The starting design is a 92-residue helical minibinder directed at a lipocalin-like protein from Algoriphagus. All structures and outcomes described here are computed predictions, with no experimental check.

Target sequence: MMNKKLLYLIASVLLLLGCSDEEVTPERTITGTWQSVFHLEDYDQVSTFEIIPDGTIKGSVTLRQKGSRVDLGYSSEFIGIYRVEDSKLIITRNQFSLPADSKLQYSDKELLMSVEDGKTIREYAIESDFSKFYYRCGVNESCPPPKPFIKID

Starting design: MEAEKEALLEAISRAIQQVADSAPSDDKELILLILRGLARLVRRNRPLDDDEFDDAFDEAWDAVRNGGPGGPDVSKDDVKELIARIIRAALQ

Folding the sequences together gives this model.
């Protein structure tokens, strides 16, 4: 006759060991929707990254009137792939789109047109706790302190 | 003047179209983003003298590098000179 207390102990230990999840890879921890807000004089510029578990990333930049949470429209969009290496988010952008009308600073998403489909690589530094990431200036750039991307979901 | 502002905006629009139609390059996206940022700033401001161009370029550059999709590792001064040449050509 099996001891119920021993069975519960074994189950509890196995639950802890079995619920010691599949190894959380850097890619799984980074997945989700992230935003960075950059305050311009006339607008707020919102950069949004959707980091998808299948290895794809979608990025967009939208404009908002100052103090509003409502997007006026899209100033750019990209689609690409990502990987995480050495505390870096490494993005290969495959498609880049802007408003088809060159006179518009933003448009509806459906009115964006691809203007580049070559591969470009961008690197973002990830905080060790994966709470934020930010663009790092290259050696030839002069940049103010970057606005971090914060997970919003 | 509204006429000078409209002439500059049309020149920037032509420059955007010419760059968008050009062959792929590592700098194409950055140049397009900066040109659109400058157009936004021109719409906000009436005159652009040399000092105002420098300030507008700096604001557009920061918007692209800090809030946008990023860009290649290139010299800010080199890009500023290229953008100025592109706009001058479009104004002619």
């Amino acid at each position: 006759m099996m001891n119920k207390k021993l069975l519960y102990l074994i189950a509890s230990v196995l639950l802890l060991l079995g619920c010691s999840d599949e190894e959380v890879t850097p890619e799984r921890t980074i997945t989700g929707t992230w935003q960075s807000v950059f305050h311009l004089e006339d607008y707020d510029q919102v950069s949004t990254f959707e980091i998808i578990p299948d290895g794809t990333i979608k990025g967009s930049v939208t404009l908002r009137q100052k103090g509003s949470r409502v997007d006026l429209g899209y100033s750019s969009e990209f689609i690409g792939i990502y990987r995480v290496e050495d505390s870096k988010l490494i993005i290969t952008r495959n498609q880049f789109s802007l408003p088809a009308d060159s006179k518009l600073q933003y448009s509806d998403k459906e009115l964006l047109m691809s203007v580049e489909d070559g591969k470009t690589i961008r690197e973002y530094a990830i905080e060790s706790d994966f709470s934020k990431f930010y663009y790092r200036c290259g050696v030839n750039e002069s940049c103010p302190p970057p606005k971090p991307f914060i997970k919003i979901d | 003047m509204e006429a000078e502002k409209e002439a500059l905006l049309e020149a920037i629009s032509r420059a955007i179209q010419q760059v968008a139609d050009s062959a792929p390059s590592d700098d194409k996206e950055l140049i397009l983003l900066i040109l659109r940022g400058l157009a936004r700033l021109v719409r906000r401001n009436r005159p652009l003298d040399d000092d105002e161009f420098d300030d507008a370029f700096d604001e557009a550059w920061d918007a692209v590098r800090n809030g946008g999709p990023g860009g290649p590792d290139v010299s800010k001064d080199d890009v500023k000179e290229l953008i100025a040449r592109i706009i001058r050509a479009a104004l002619q």

The binder sits on the target mainly through helices 2 and 3. On helix 2, L32 and L33 lie against a hydrophobic patch formed by target F96, L98 and V115, flanked by salt bridges from binder E29 to target R93 and R122, and from binder R40 and R44 to target D42. Helix 3 rests on target F38 and P144, and the following loop hydrogen-bonds through its backbone to target R93, R122, Y124 and Y135. Helix 1 meets target S102 and K103.

## Mutant 1: E10D, K76A

Upon mutations E10D and K76A, the complex is predicted to form far less readily. Originally, E10 in helix 1 forms a salt bridge with target K103, and K76 in helix 4 rests on target S142. Both side chains become shorter, but the mutant cannot be placed reliably on the target, so its contacts offer no explanation.

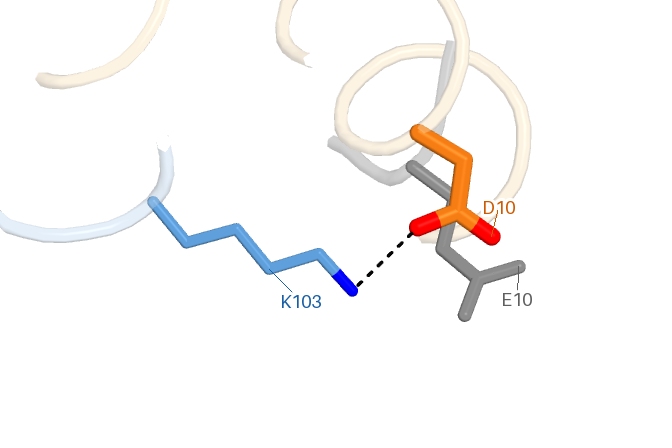
E10D beside target K103, with the old side chain in gray, the new one in orange and the target in blue. The close-ups each come from a single predicted structure, whose polar contacts are dashed; the discussion ignores those that don't recur across predictions.

## Mutant 2: R44Y, G67Y, G71D

Following R44Y, G67Y and G71D, the binder is expected to bind far less tightly. Tyrosine cannot reproduce the salt bridges from binder R44 to target E41 and D42. Both glycines make backbone hydrogen bonds to the target and may leave little room for larger residues. Without a reliable pose these remain inferences, and the starting design stays the running best.

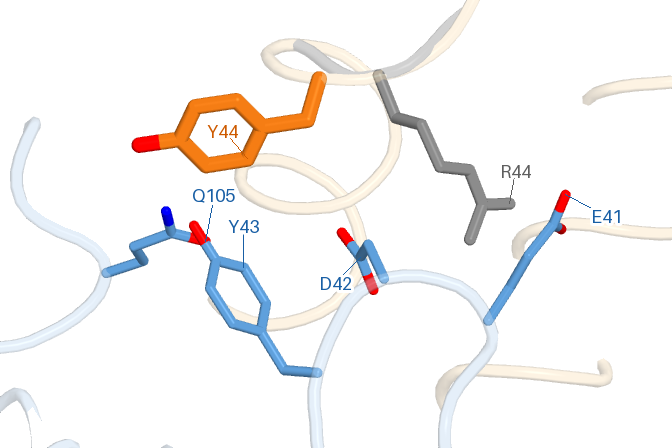
R44Y near target E41, D42, Y43 and Q105, with the mutant laid onto the earlier pose.

## Mutant 3: P69I

Relative to the running best, P69I greatly strengthens the predicted association. In the loop after helix 3, proline contacts target F78 and makes backbone hydrogen bonds to target R93 and Y124. Isoleucine instead lies against target R122, while binder G67 takes up a backbone bond to target Y124. Removing the proline ring plausibly lets the loop settle more favorably. P69I is carried forward.

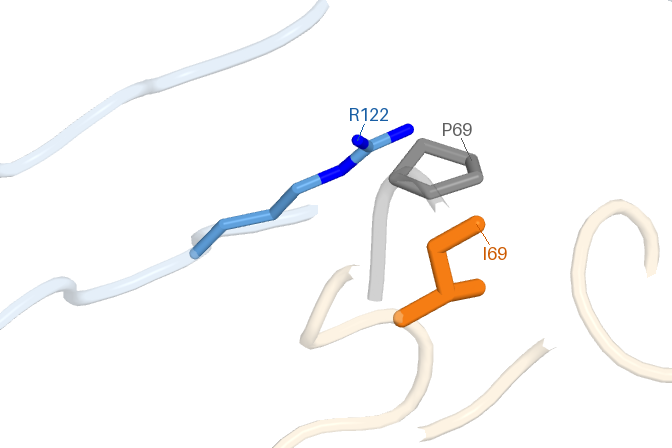
P69I beside target R122, with the old binder laid onto the new pose.

## Mutant 4: R36M, N66S

In the predictions, R36M with N66S appears to boost binding. On helix 2, arginine's hydrogen bonds to the target backbone at P99 and L104 give way to methionine packing against target S75 and L98, a partly nonpolar surface that may suit it. On helix 3, serine keeps asparagine's contact with target F38 but drops those with target K147. Their contributions cannot be separated, and both are carried forward.

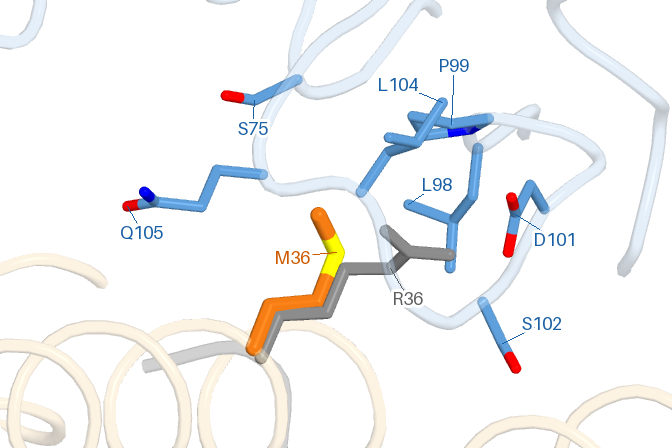
R36M among target S75, L98, P99 and L104.

## Mutant 5: E29I, L33M, A63F

E29I, L33M and A63F give a worse predicted binder. Positions 29 and 33 of helix 2 both stay against target F96, but isoleucine forfeits the salt bridges to target R93 and R122. On helix 3, phenylalanine adds packing against target Q45 and V61 while losing alanine's backbone bond to the former. The lost polar interactions may outweigh the added packing.

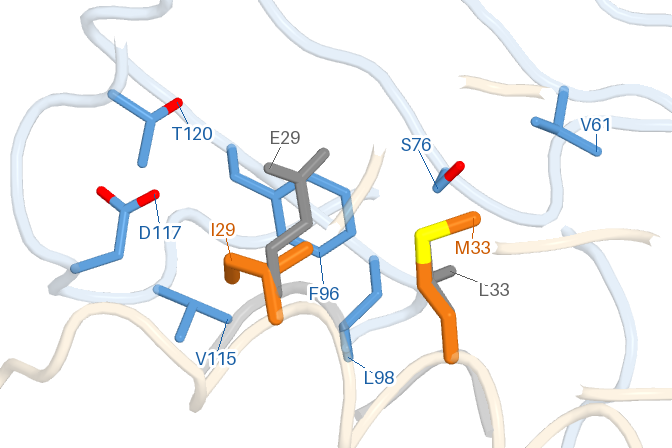
E29I and L33M near target V61, S76, F96 and D117.

## Mutant 6: E10D

Once E10D is introduced alone, the modelled binder becomes neither tighter nor weaker, and the running best keeps E10. Aspartate preserves the salt bridge to target K103, whose flexible side chain presumably accommodates the shorter acid. This casts suspicion on K76A in mutant 1, although the background has since changed.

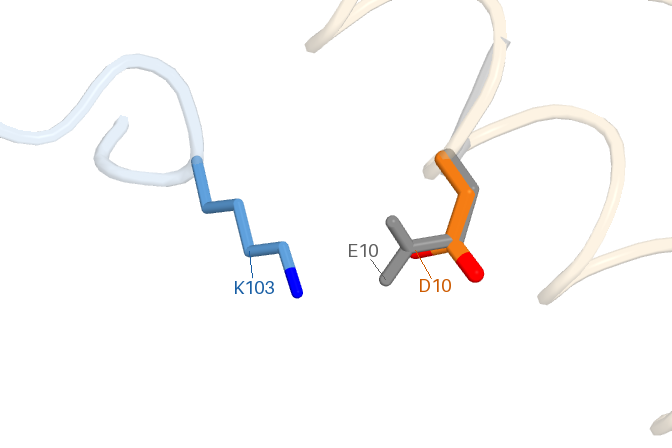
E10D beside target K103.

## Mutant 7: E10Q, K28Q, L32E

Upon mutations E10Q, K28Q and L32E, the complex is predicted to form far less readily. The glutamines remove the charges that pair binder E10 with target K103 and binder K28 with target E116. L32E puts a carboxylate where leucine covers target F96, L98 and V115, and burying it would probably be costly. No dependable pose emerges, and no single mutation can be blamed.

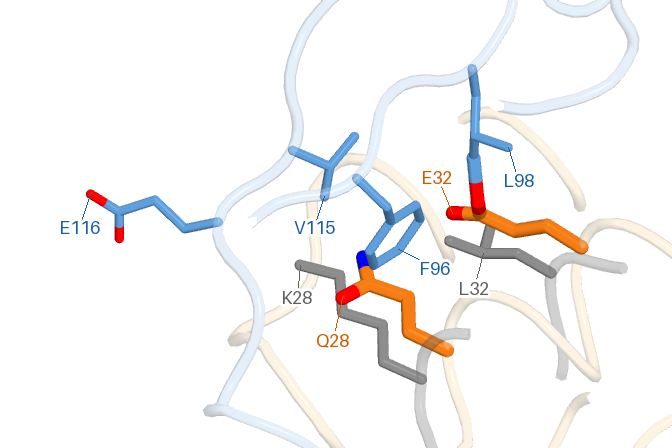
L32E and K28Q near target F96, L98, V115 and E116.

## Mutant 8: G67A, G71S

Following G67A and G71S, the binder is expected to bind less tightly. At the end of helix 3, alanine keeps glycine's backbone bond to target Y124, while serine in the loop loses a marginal contact with target Y135 and E141. Binder L32 also leaves target V115, and binder I69 leaves target R122, suggesting that a less flexible segment shifts the fit. The pair is not retained.

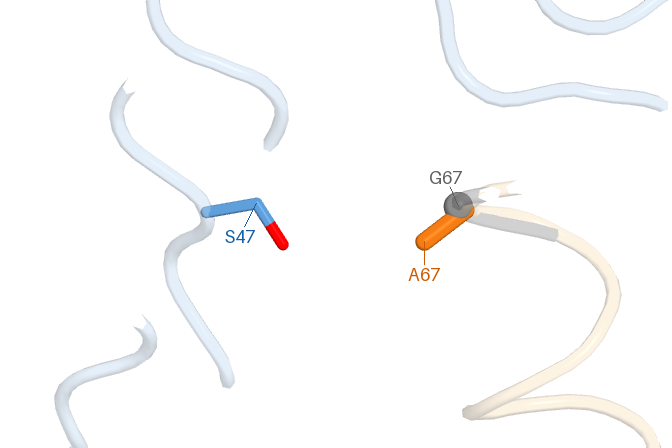
G67A beside target S47.

## Mutant 9: A60L, G67A, A89E

Relative to the running best, A60L, G67A and A89E strengthen the predicted association. Leucine on helix 3 reaches target L40, where alanine makes no lasting contact. The backbone at binder position 67 now bonds to target R122 as well as Y124, while position 89 on helix 4 stays off the interface. The new hydrophobic contact is a plausible benefit, but no mutation is isolated, and G67A has now accompanied both a loss and a gain. All three are carried forward.

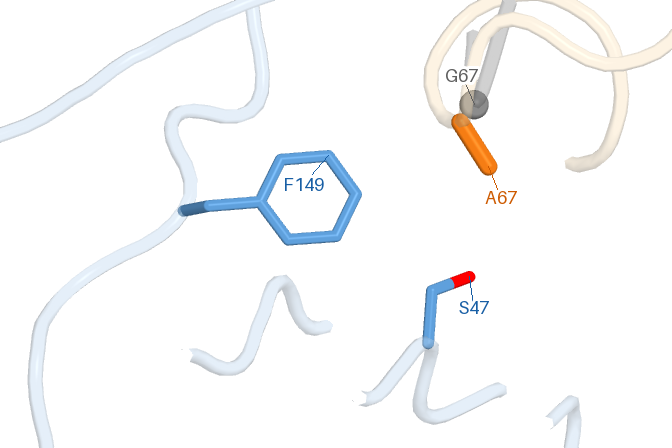
G67A near target S47 and F149.

## Mutant 10: M36Y, S66V, I69N

In the predictions, combining M36Y, S66V and I69N appears to compromise binding severely. Tyrosine keeps target P99 but trades target S75 and Q105 for L98 and S102. Valine retains serine's partners, now target F38, P144 and K147, and asparagine only grazes target R122, as isoleucine does by this stage. Binder S13 and E29 lose hydrogen bonds to target S102 and S76, respectively. The bulky ring may displace the helices, but the contacts do not fully explain so large a loss.

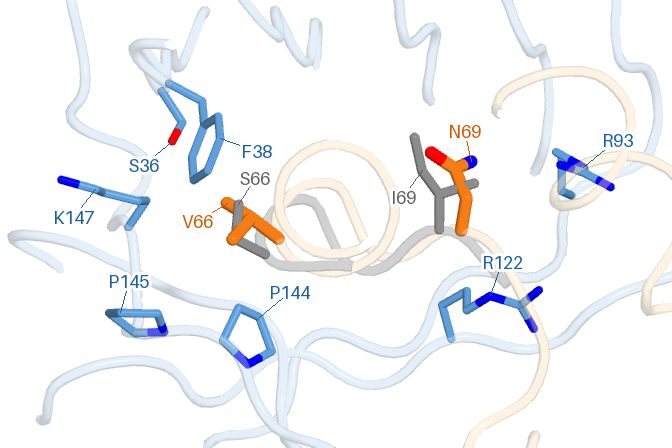
S66V and I69N near target F38, R93, R122, P144 and K147.

## Mutant 11: G68W

G68W gives a far worse predicted binder. This loop glycine hydrogen-bonds through its backbone to target R122, whereas tryptophan loses that bond and merely brushes target R93, R122 and Y124. Contacts around binder K28 also rearrange. The loop probably depends on glycine's small size or backbone freedom to approach the target's strands.

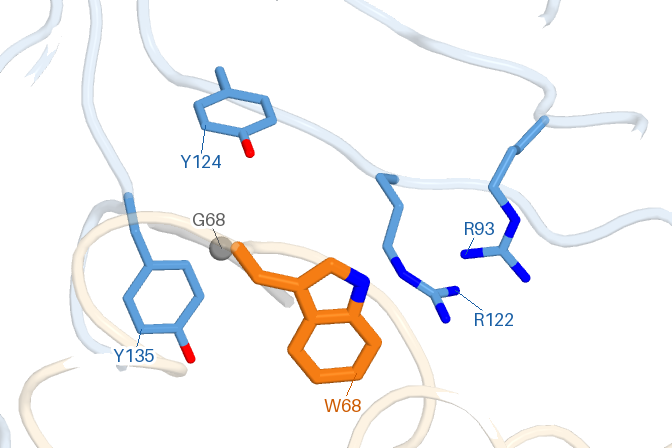
G68W among target R93, R122, Y124 and Y135.

## Mutant 12: L32A, R43E

Once L32A and R43E are introduced on helix 2, the modelled binder becomes neither tighter nor weaker. Alanine keeps target L98 but no longer reaches target F96. Glutamate, like arginine, hydrogen-bonds to target Q105, although the bond to the backbone of target K103 disappears. The charge reversal may be tolerated because glutamine can both donate and accept hydrogen bonds. Neither mutation is kept.

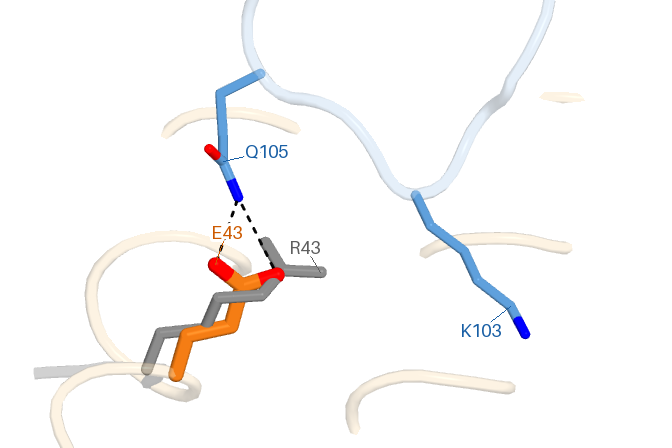
R43E beside target K103 and Q105.

## Mutant 13: Q17R, L32V, L41P

Upon mutations Q17R, L32V and L41P, the complex is predicted to form about as readily. Position 17 on helix 1 only skims target S102 with either residue. On helix 2, valine holds target L98 and releases target F96, as alanine does, while proline loses leucine's contact with target D42. Proline usually disrupts helices, and the contacts do not explain its tolerance here. The running best is unchanged.

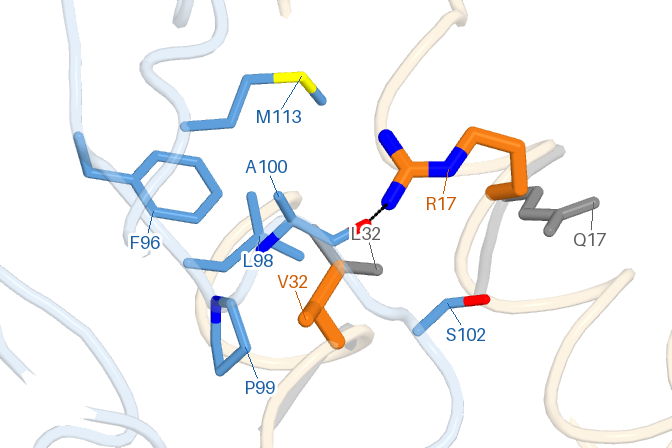
L32V and Q17R near target F96, L98 and S102.

## Mutant 14: V64A

Following V64A, the binder is expected to bind about as tightly as the running best, which is retained. Both side chains make only glancing contact from helix 3 to target Q45, so there is probably little to lose by trimming. Nearby changes may offset each other, as binder A63 loses its backbone bond to target Q45 and binder S66 gains one to target K147.

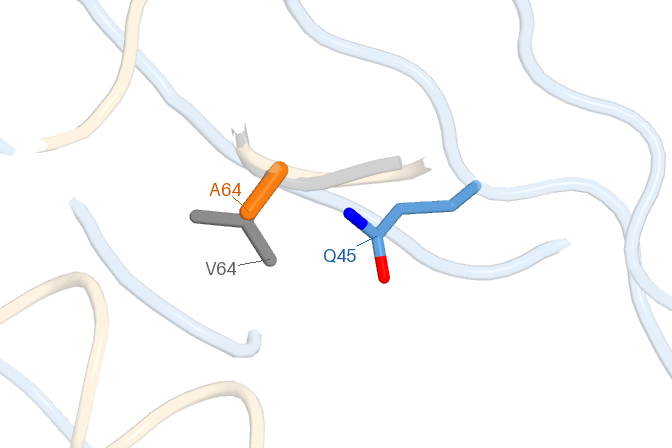
V64A beside target Q45.

## Mutant 15: L33I, R44A, R65Y

Relative to the running best, L33I, R44A and R65Y weaken the predicted association. On helix 2, position 33 moves from target S75 to V61, and position 44 loses target D42. On helix 3, tyrosine packs against target Y135, C137, E141 and P144, but reduces arginine's salt bridge with target E141 to a hydrogen bond. Removing positive charge beside acidic target loops may be the cost, although L33I could also contribute.

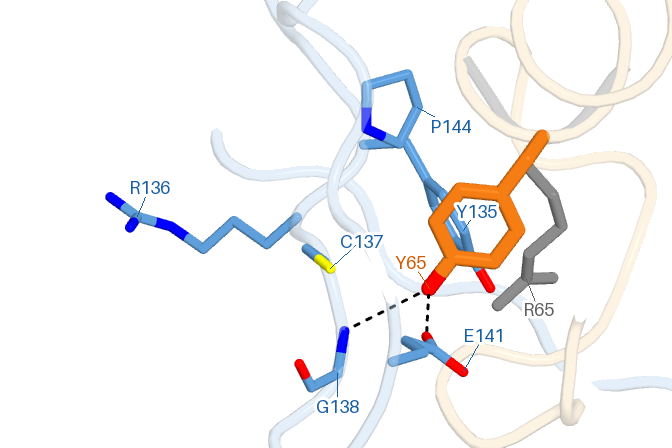
R65Y among target Y135, C137, E141 and P144.

## What the target wants from a binder

The best design overall is mutant 9, which carries R36M, A60L, N66S, G67A, P69I and A89E and is predicted to bind far better than the starting design.

Final design: MEAEKEALLEAISRAIQQVADSAPSDDKELILLILMGLARLVRRNRPLDDDEFDDAFDELWDAVRSAGIGGPDVSKDDVKELIARIIREALQ

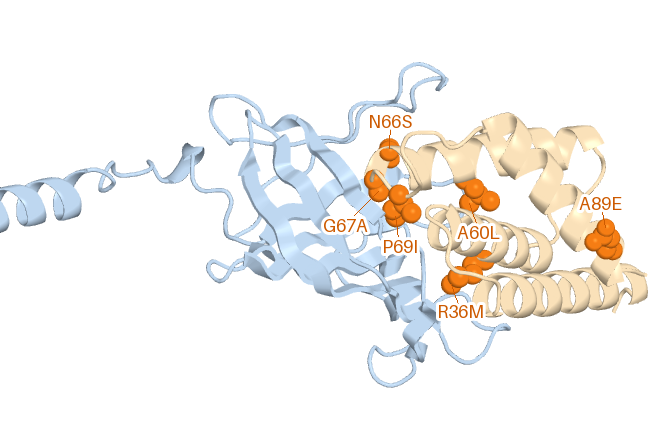
The final complex, with the target in pale blue, the binder in pale orange and side chains that differ from the start as orange spheres.

The predictions favor moderately sized nonpolar side chains bordered by complementary charges. On helix 2, position 32 faces target L98 and accepts leucine, valine or alanine, while L33 and M36 rest on target S75. On helix 3, L60, A63 and S66 cover target L40 and F38. Around these, the favored design has an acid at 29 for target R93 and R122, either acid at 10 for target K103, arginines at 40 and 44 beside target D42, and arginine at 65 for target E141. Most of these preferences are inferred from contacts and combined mutations.

The clearest evidence concerns the binder loop after helix 3, where single mutations strongly favor isoleucine over proline at 69 and glycine over tryptophan at 68. Binder positions 17, 41, 43 and 64 tolerate the replacements tried. The predictions argue against bulk at 68 and, less conclusively, against a charge at 32, an aromatic ring at 36, replacing G71, or trading salt bridges for extra packing.